Student: The target is the transcription elongation factor SPT4 homolog from rosids: MASAPAQIPTSFGHELRACLRCRLVKTYDQFRESGCENCPFFKMDEDHERVVECTTPNFNGIISVMDPARSWAARWLRIGRFVPGCYTLAVSEALPEDLQNLCEEERVQYAPPKRV

The starting design is an 83-residue minibinder: DDDKDWVEVEIIIIFDPKSGRWYVLVVLKRKGSDEYKIRLRGSFDSKSLLKYIDDNNLYNNPNAAHSLPFVLPLIKIVEKEEQ

In silico complex, binder last:
Amino acid sequence: MASAPAQIPTSFGHELRACLRCRLVKTYDQFRESGCENCPFFKMDEDHERVVECTTPNFNGIISVMDPARSWAARWLRIGRFVPGCYTLAVSEALPEDLQNLCEEERVQYAPPKRV
Amino acid sequence: DDDKDWVEVEIIIIFDPKSGRWYVLVVLKRKGSDEYKIRLRGSFDSKSLLKYIDDNNLYNNPNAAHSLPFVLPLIKIVEKEEQ
């Protein structure tokens, strides 16, 4: 069964954020209302602190991918196993260490951003 | 390199929210190998991107099928915010 696509951003103003694990891009309000579709274990919905911890406004570029399993760009960006949606090319910050530990406990992959 | 040795396999559309510009790239694959390269086709504002999509019939291009359905509603959002 194919997963349902993530929400797409409703605005491109300064309220956009990217998930620090999967790089999904949505507005703060969308993360606050529904969380990250790839990372339900973060439990961001209705939790301001979790949204701020798990997402960042510091990202570069947005690509939209309708079929990540079959897209060269999605493979190149290591998002081929994630749901269809809008993704950033890069984030500038790593997931906080306690949330990296959560990923390990949930047995999901996390790769920190490349060191500059 | 001989251009006849390369096949277009995917069209990538990237939005940069800092500049408000869109970039259309093409992914090319060398025939008979796993070698790939990327070429920039152009940079656009939202209006000129819509014209480019229409002029080049990207709606029916299977190489754009991975991104275009999400890109079209996003262009409308960006265009409204530019005004």
């Amino acid at each position: 069964m194919a997963s349902a696509p993530a929400q797409i951003p409703t605005s491109f103003g300064h309220e956009l954020r990217a998930c620090l694990r999967c790089r999904l891009v949505k507005t703060y309000d969308q993360f606050r209302e529904s969380g990250c579709e790839n990372c339900p274990f973060f439990k961001m919905d209705e939790d301001h602190e979790r949204v701020v911890e798990c997402t960042t406004p510091n990202f570069n570029g947005i690509i939209s991918v309708m079929d990540p399993a079959r897209s060269w760009a999605a493979r190149w960006l290591r998002i081929g196993r994630f749901v269809p949606g809008c993704y950033t090319l890069a984030v500038s910050e790593a997931l906080p260490e306690d949330l990296q530990n959560l990923c390990e406990e949930e047995r999901v992959q996390y790769a920190p951003p490349k060191r500059v | 390199d001989d251009d006849k040795d390369w096949v277009e396999v995917e069209i990538i559309i990237i939005f940069d929210p800092k500049s408000g510009r869109w970039y259309v790239l093409v992914v090319l694959k060398r025939k008979g190998s796993d070698e790939y390269k990327i070429r920039l086709r152009g940079s656009f504002d939202s209006k000129s991107l819509l014209k480019y999509i229409d002029d080049n019939n990207l709606y029916n291009n299977p190489n754009a099928a991975h991104s275009l359905p999400f890109v079209l509603p996003l262009i409308k959002i960006v265009e409204k915010e530019e005004q």

How does it sit?

Tutor: The structures are modeled, and every effect on binding is an estimate untested by experiment. The binder's first strand pairs with target I62 through the backbone of F15, and its sheet meets target W72. Its second helix lays F70 against target I8 and M66, then runs past target F12.

Student: Binder K29 makes no steady contact, while F70 touches target I8, S64, V65, M66, P84 and G85. Do K29Q and F70Y compromise recognition?

Tutor: No, predicted recognition improves, and this variant becomes the reference, the design we build on. Y70 keeps the same neighbors, though binder S67 loses a hydrogen bond to target S64. The contacts don't explain the gain.

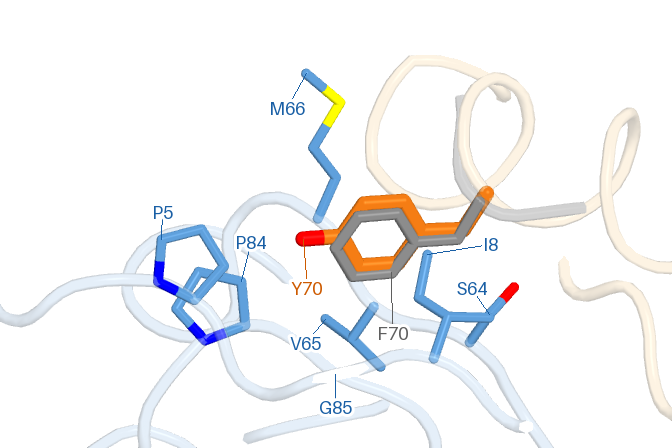
F70Y beside target I8, M66 and P84, with the old side chain gray, the new orange and the target blue. Throughout, dashed lines are the polar contacts of just the one model drawn; the text goes by what most predictions agree on, which may be fewer bonds.

Student: Binder E10 hydrogen-bonds to target S71 and the backbone of W72 and A73; V78 touches target F12. What happens to affinity with E10D and V78A?

Tutor: Predicted affinity falls sharply. A78 still touches F12, but binder D10 and E81 both lack their bonds to target serines, S71 and S11 respectively. Aspartate may be too short to reach all of glutamate's partners.

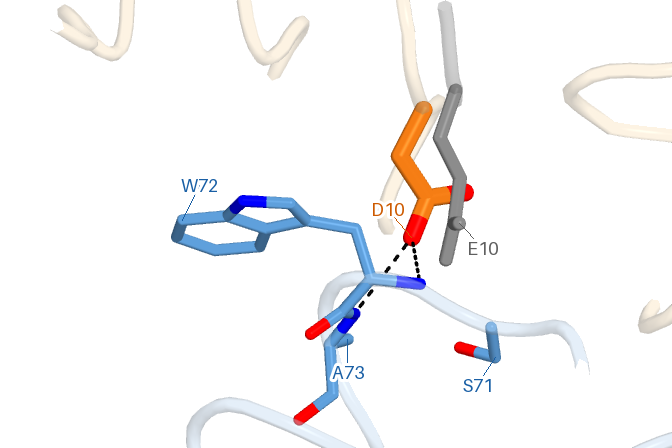
E10D beside target S71, W72 and A73.

Student: Binder H66 shares a backbone hydrogen bond with target M66 and touches R70 and S71. Is H66P with E10D expected to enhance or reduce affinity?

Tutor: To reduce it greatly. No reliable binding arrangement emerges. Proline cannot donate a backbone hydrogen bond and may distort this loop, though its effect is inseparable from that of E10D.

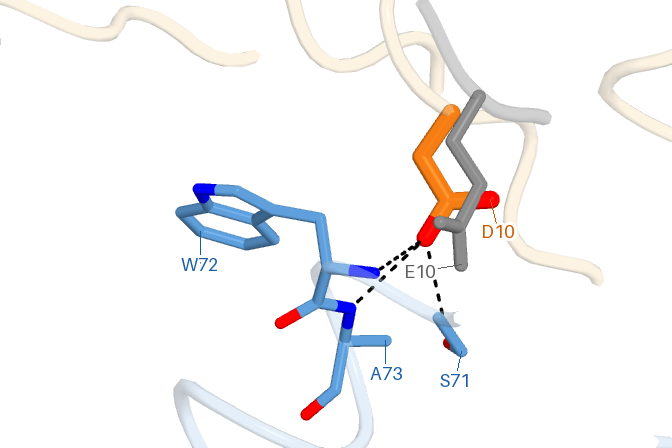
E10D with target S71, W72 and A73.

Student: Binder K18 grazes target F59 and N60; L74 touches target I8, F12 and C86. Are K18Y and L74F worth it?

Tutor: Probably not; binding is predicted to fall steeply. Y18 finds no steady partner, and F74 trades target I8 for P9. Binder Y70 loses target S64, suggesting that the bulkier ring displaces the helix.

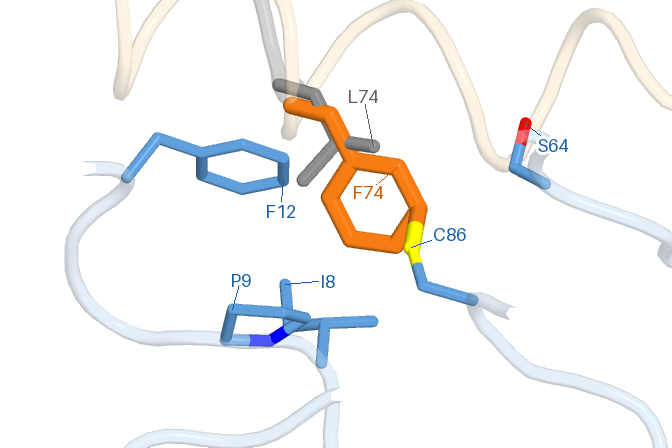
L74F among target I8, P9, F12 and C86.

Student: Neither binder G20, in the second strand, nor P73, in the second helix, steadily touches the target. Is G20R with P73I an upgrade?

Tutor: Yes, a large predicted upgrade, and the new reference. R20 hydrogen-bonds to the backbone of target F12. I73 makes no steady contact, but removing proline may stabilize the helix. Either substitution could be responsible.

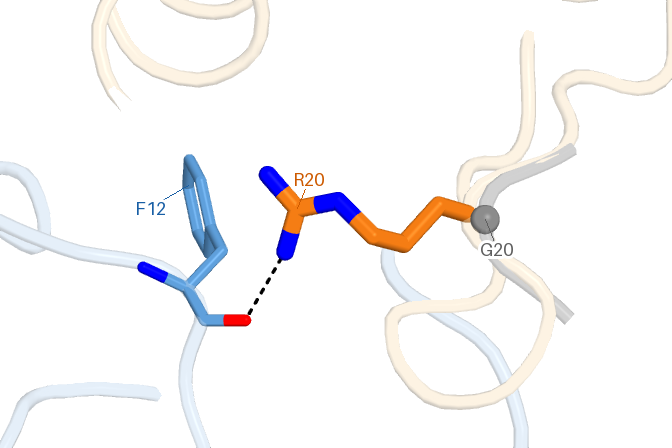
G20R beside target F12.

Student: Given binder R20's bond to target F12, and E10's to target S71, do E10D and R20F compromise recognition?

Tutor: Yes, predicted recognition is compromised. F20 rests against F12 without the hydrogen bond, and D10 again misses S71. Those losses may outweigh a new bond from binder K18 to target N60.

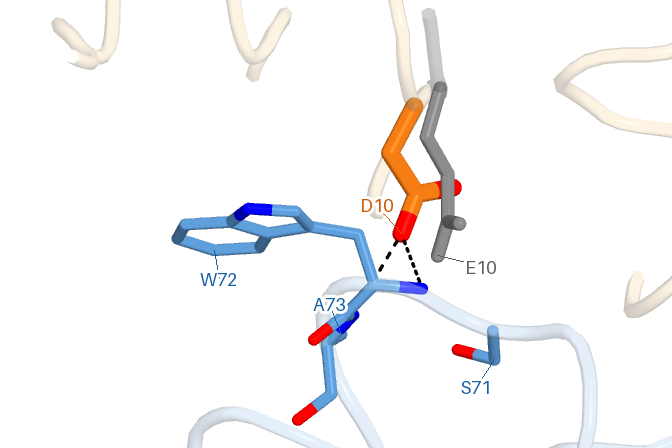
E10D near target S71, W72 and A73.

Student: At those same hydrogen-bonding positions, what happens to affinity with E10R and R20H?

Tutor: Predicted affinity drops sharply, and the binder has no dependable placement. Arginine probably suits this site poorly, since it cannot replace glutamate as an acceptor for backbone amides, but R20H may contribute.

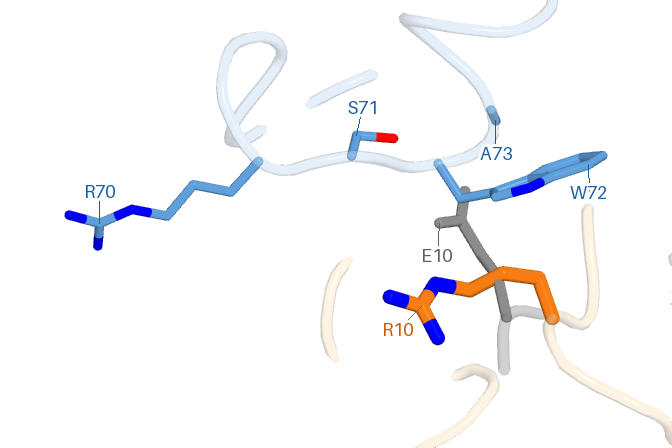
E10R near target R70, S71, W72 and A73.

Student: Binder Y70 covers target I8, S64, V65, M66 and G85; E81 meets target S11 and F12. Should Y70K with E81W enhance or reduce affinity?

Tutor: A large reduction is expected. W81 keeps a bond to F12's backbone and touches target G13, but K70 retains only M66. Lysine probably cannot cover this largely nonpolar patch as a ring does.

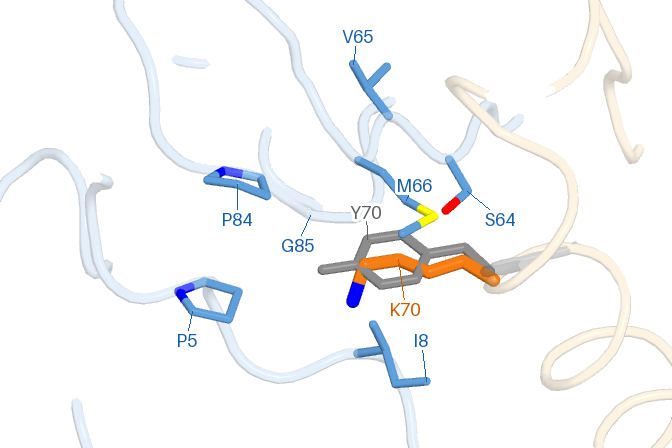
Y70K beside target I8, V65 and M66.

Student: Binder V27 touches target W72. Is V27L worthwhile, together with Y70R on that same patch?

Tutor: Probably not; predicted binding falls heavily. L27 keeps W72, though binder I38 loses it, and R70 holds only target I8 and M66. Again, a flexible, charged side chain seems a poor replacement.

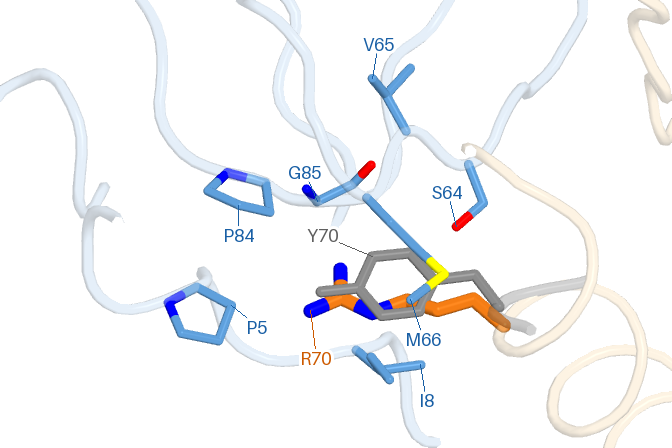
Y70R beside target I8, V65 and M66.

Student: Binder I13 brushes target I62 and I63, and H66 pairs with target M66. Is I13V with H66R an upgrade?

Tutor: No, more of a predicted sidegrade, so the reference stays. V13 remains peripheral. R66 keeps the pairing and adds target D67 and R70, without evident benefit. Perhaps the backbone matters most here.

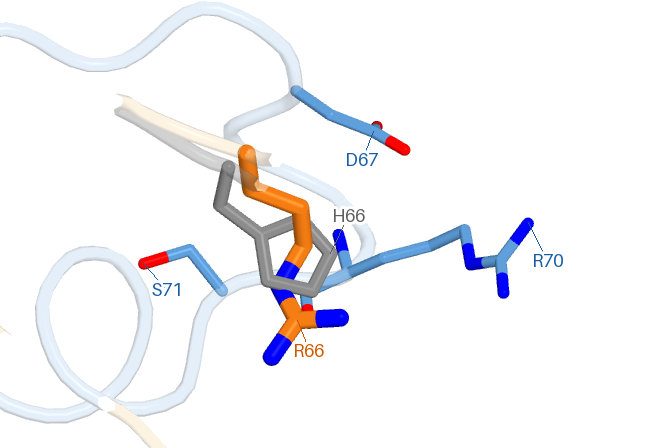
H66R near target D67, R70 and S71.

Student: Binder I77 lies against target T10, S11 and F12. Does I77Q, with H66R again, compromise recognition?

Tutor: Yes, modeled recognition suffers. R66 keeps its backbone bond, but Q77 retains only T10. Since H66R was tolerated alongside I13V, lost nonpolar packing at 77 is the likelier cause.

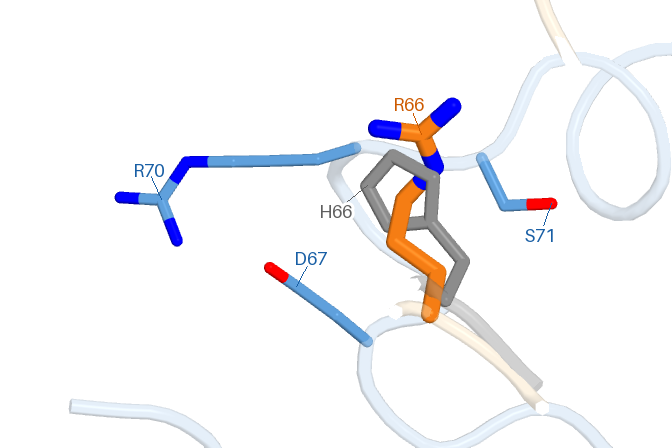
H66R beside target D67, R70 and S71.

Student: Binder F15 touches target F12 and pairs with I62; Y36 touches target W72. What happens to affinity with F15D and Y36W?

Tutor: Computed affinity falls steeply. D15 keeps both contacts and W36 adds target W76, but binder R20 loses its bond to F12, and I77 its packing there. A charge beside that ring is probably costly.

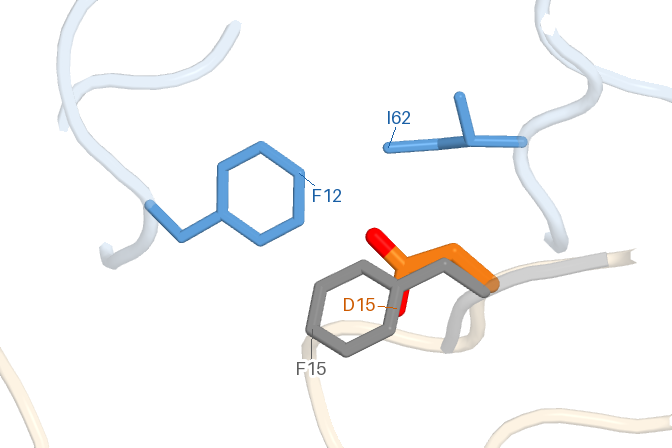
F15D beside target F12 and I62.

Student: Binder I14 touches target G61 and L89, and Y70 the patch around target M66. Would I14A with Y70F enhance or reduce affinity?

Tutor: It is expected to reduce it greatly. F70 keeps the patch and adds target P84, while A14 only skims target I62 and I63. Alanine may leave a gap, and the missing hydroxyl could also matter.

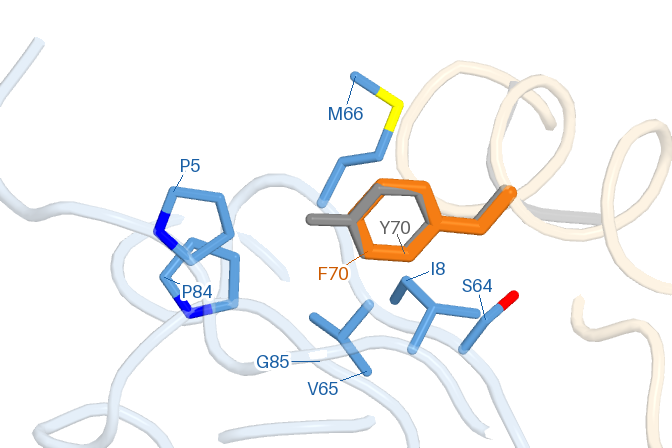
Y70F beside target I8, M66 and P84.

Student: Binder I38 leans on target W72. Is I38F worth making, with Y70V on the M66 patch?

Tutor: Probably not; a large loss is predicted. F38 has no steady contact, and V70 gives up target V65 and G85. Valine seems too small, and phenylalanine may not fit at 38.

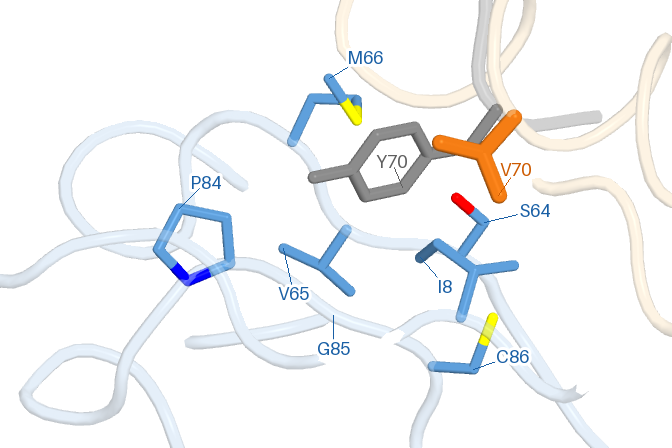
Y70V among target I8, V65, M66 and G85.

Student: Binder P17 touches target F59 and I62, and I77 spans target T10 to F12. Is P17F with I77W an upgrade?

Tutor: No, a large predicted downgrade. F17 adds target L16, but W77 loses S11. Binder E10 and E81 lose bonds to the backbones of target A73 and F12, so the bulk may shift the whole binder.

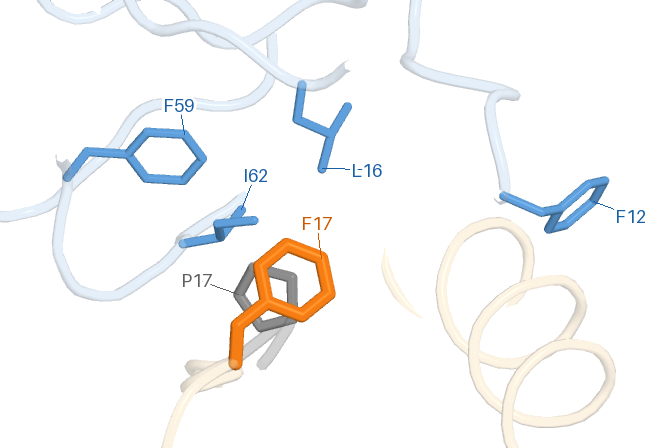
P17F among target L16, F59 and I62.

Student: Binder R41, in the third strand, has no steady contact; V78 touches target F12. Do R41I and V78A compromise recognition?

Tutor: No, predicted recognition improves, making this the reference. A78 keeps F12, and I41 makes no steady contact. Binder I73 gains target I8, while R20 loses its bond and L74 loses target C86. The contacts leave the gain unexplained, but V78A's earlier setback now looks more attributable to E10D.

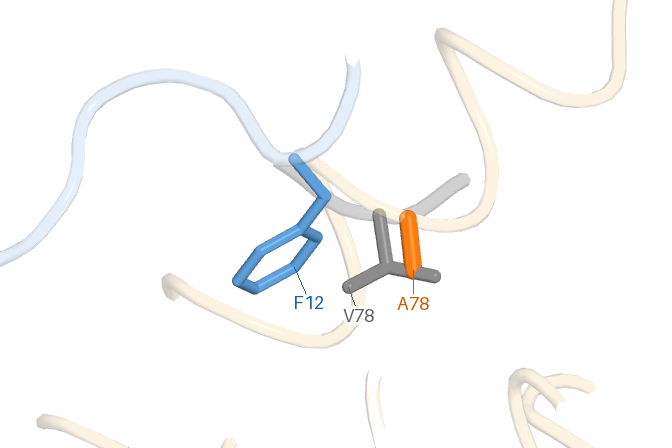
V78A beside target F12.

Student: Binder Y70 still covers the target's M66 patch, and I77 its T10 to F12 stretch. Should Y70F with I77H enhance or reduce affinity?

Tutor: A large reduction is expected. F70 keeps the patch, while H77 bonds to target P9's backbone but loses S11. A polar residue may again suit 77 poorly, though Y70F could share the cost.

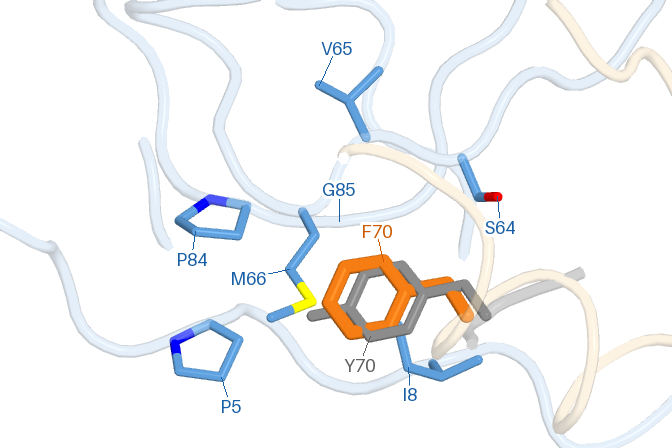
Y70F near target I8, M66 and P84.

Student: Binder L74 and A78 both touch target F12. Are L74Y and A78Y worth it?

Tutor: Probably not; predicted binding falls sharply. Both keep F12, and Y74 adds target I8, P9 and C86. However, binder I14 loses target I63, and P17 loses target L16 and F59. The rings may wedge the first strand away.

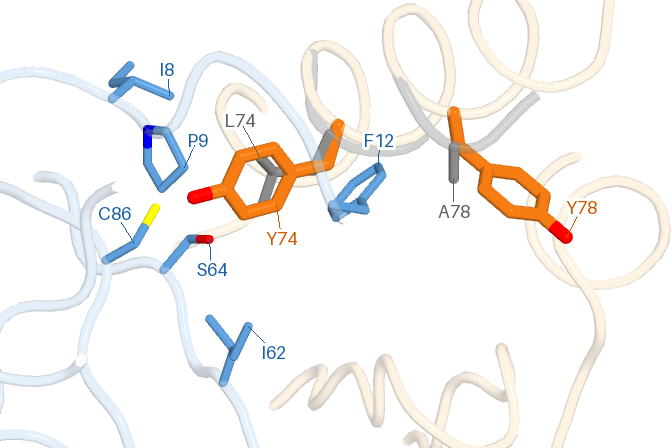
L74Y and A78Y among target I8, P9, F12 and C86.

Student: Which design comes out best?

Tutor: The one carrying G20R, K29Q, R41I, F70Y, P73I and V78A, predicted to bind far better than the start: DDDKDWVEVEIIIIFDPKSRRWYVLVVLQRKGSDEYKIRLIGSFDSKSLLKYIDDNNLYNNPNAAHSLPYVLILIKIAEKEEQ

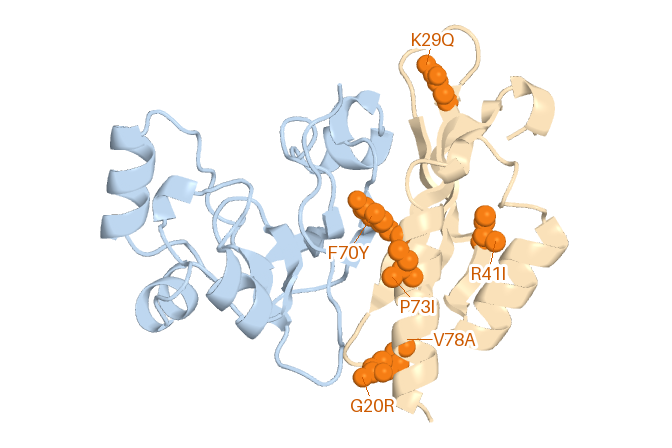
The final complex, with the target pale blue, the binder pale orange and the changed side chains as orange spheres.

Student: So what does this target want from a binder?

Tutor: Substitutions come in pairs here, so individual preferences are inferences. On the binder's sheet, the predictions favor glutamate at 10 for target S71, W72 and A73, isoleucine at 14, phenylalanine at 15, and nonpolar support around target W72. Backbone bonds from binder 15 and 66 hold target I62 and M66.

On the helix, they favor tyrosine at 70 over the M66 patch, and aliphatic side chains at 73, 74, 77 and 78 along target I8 to F12. They disfavor shortening or reversing the charge of E10, charges at 15 or 70, proline at 66, polar residues at 77, and large rings crowding target F12, even when those add local contacts.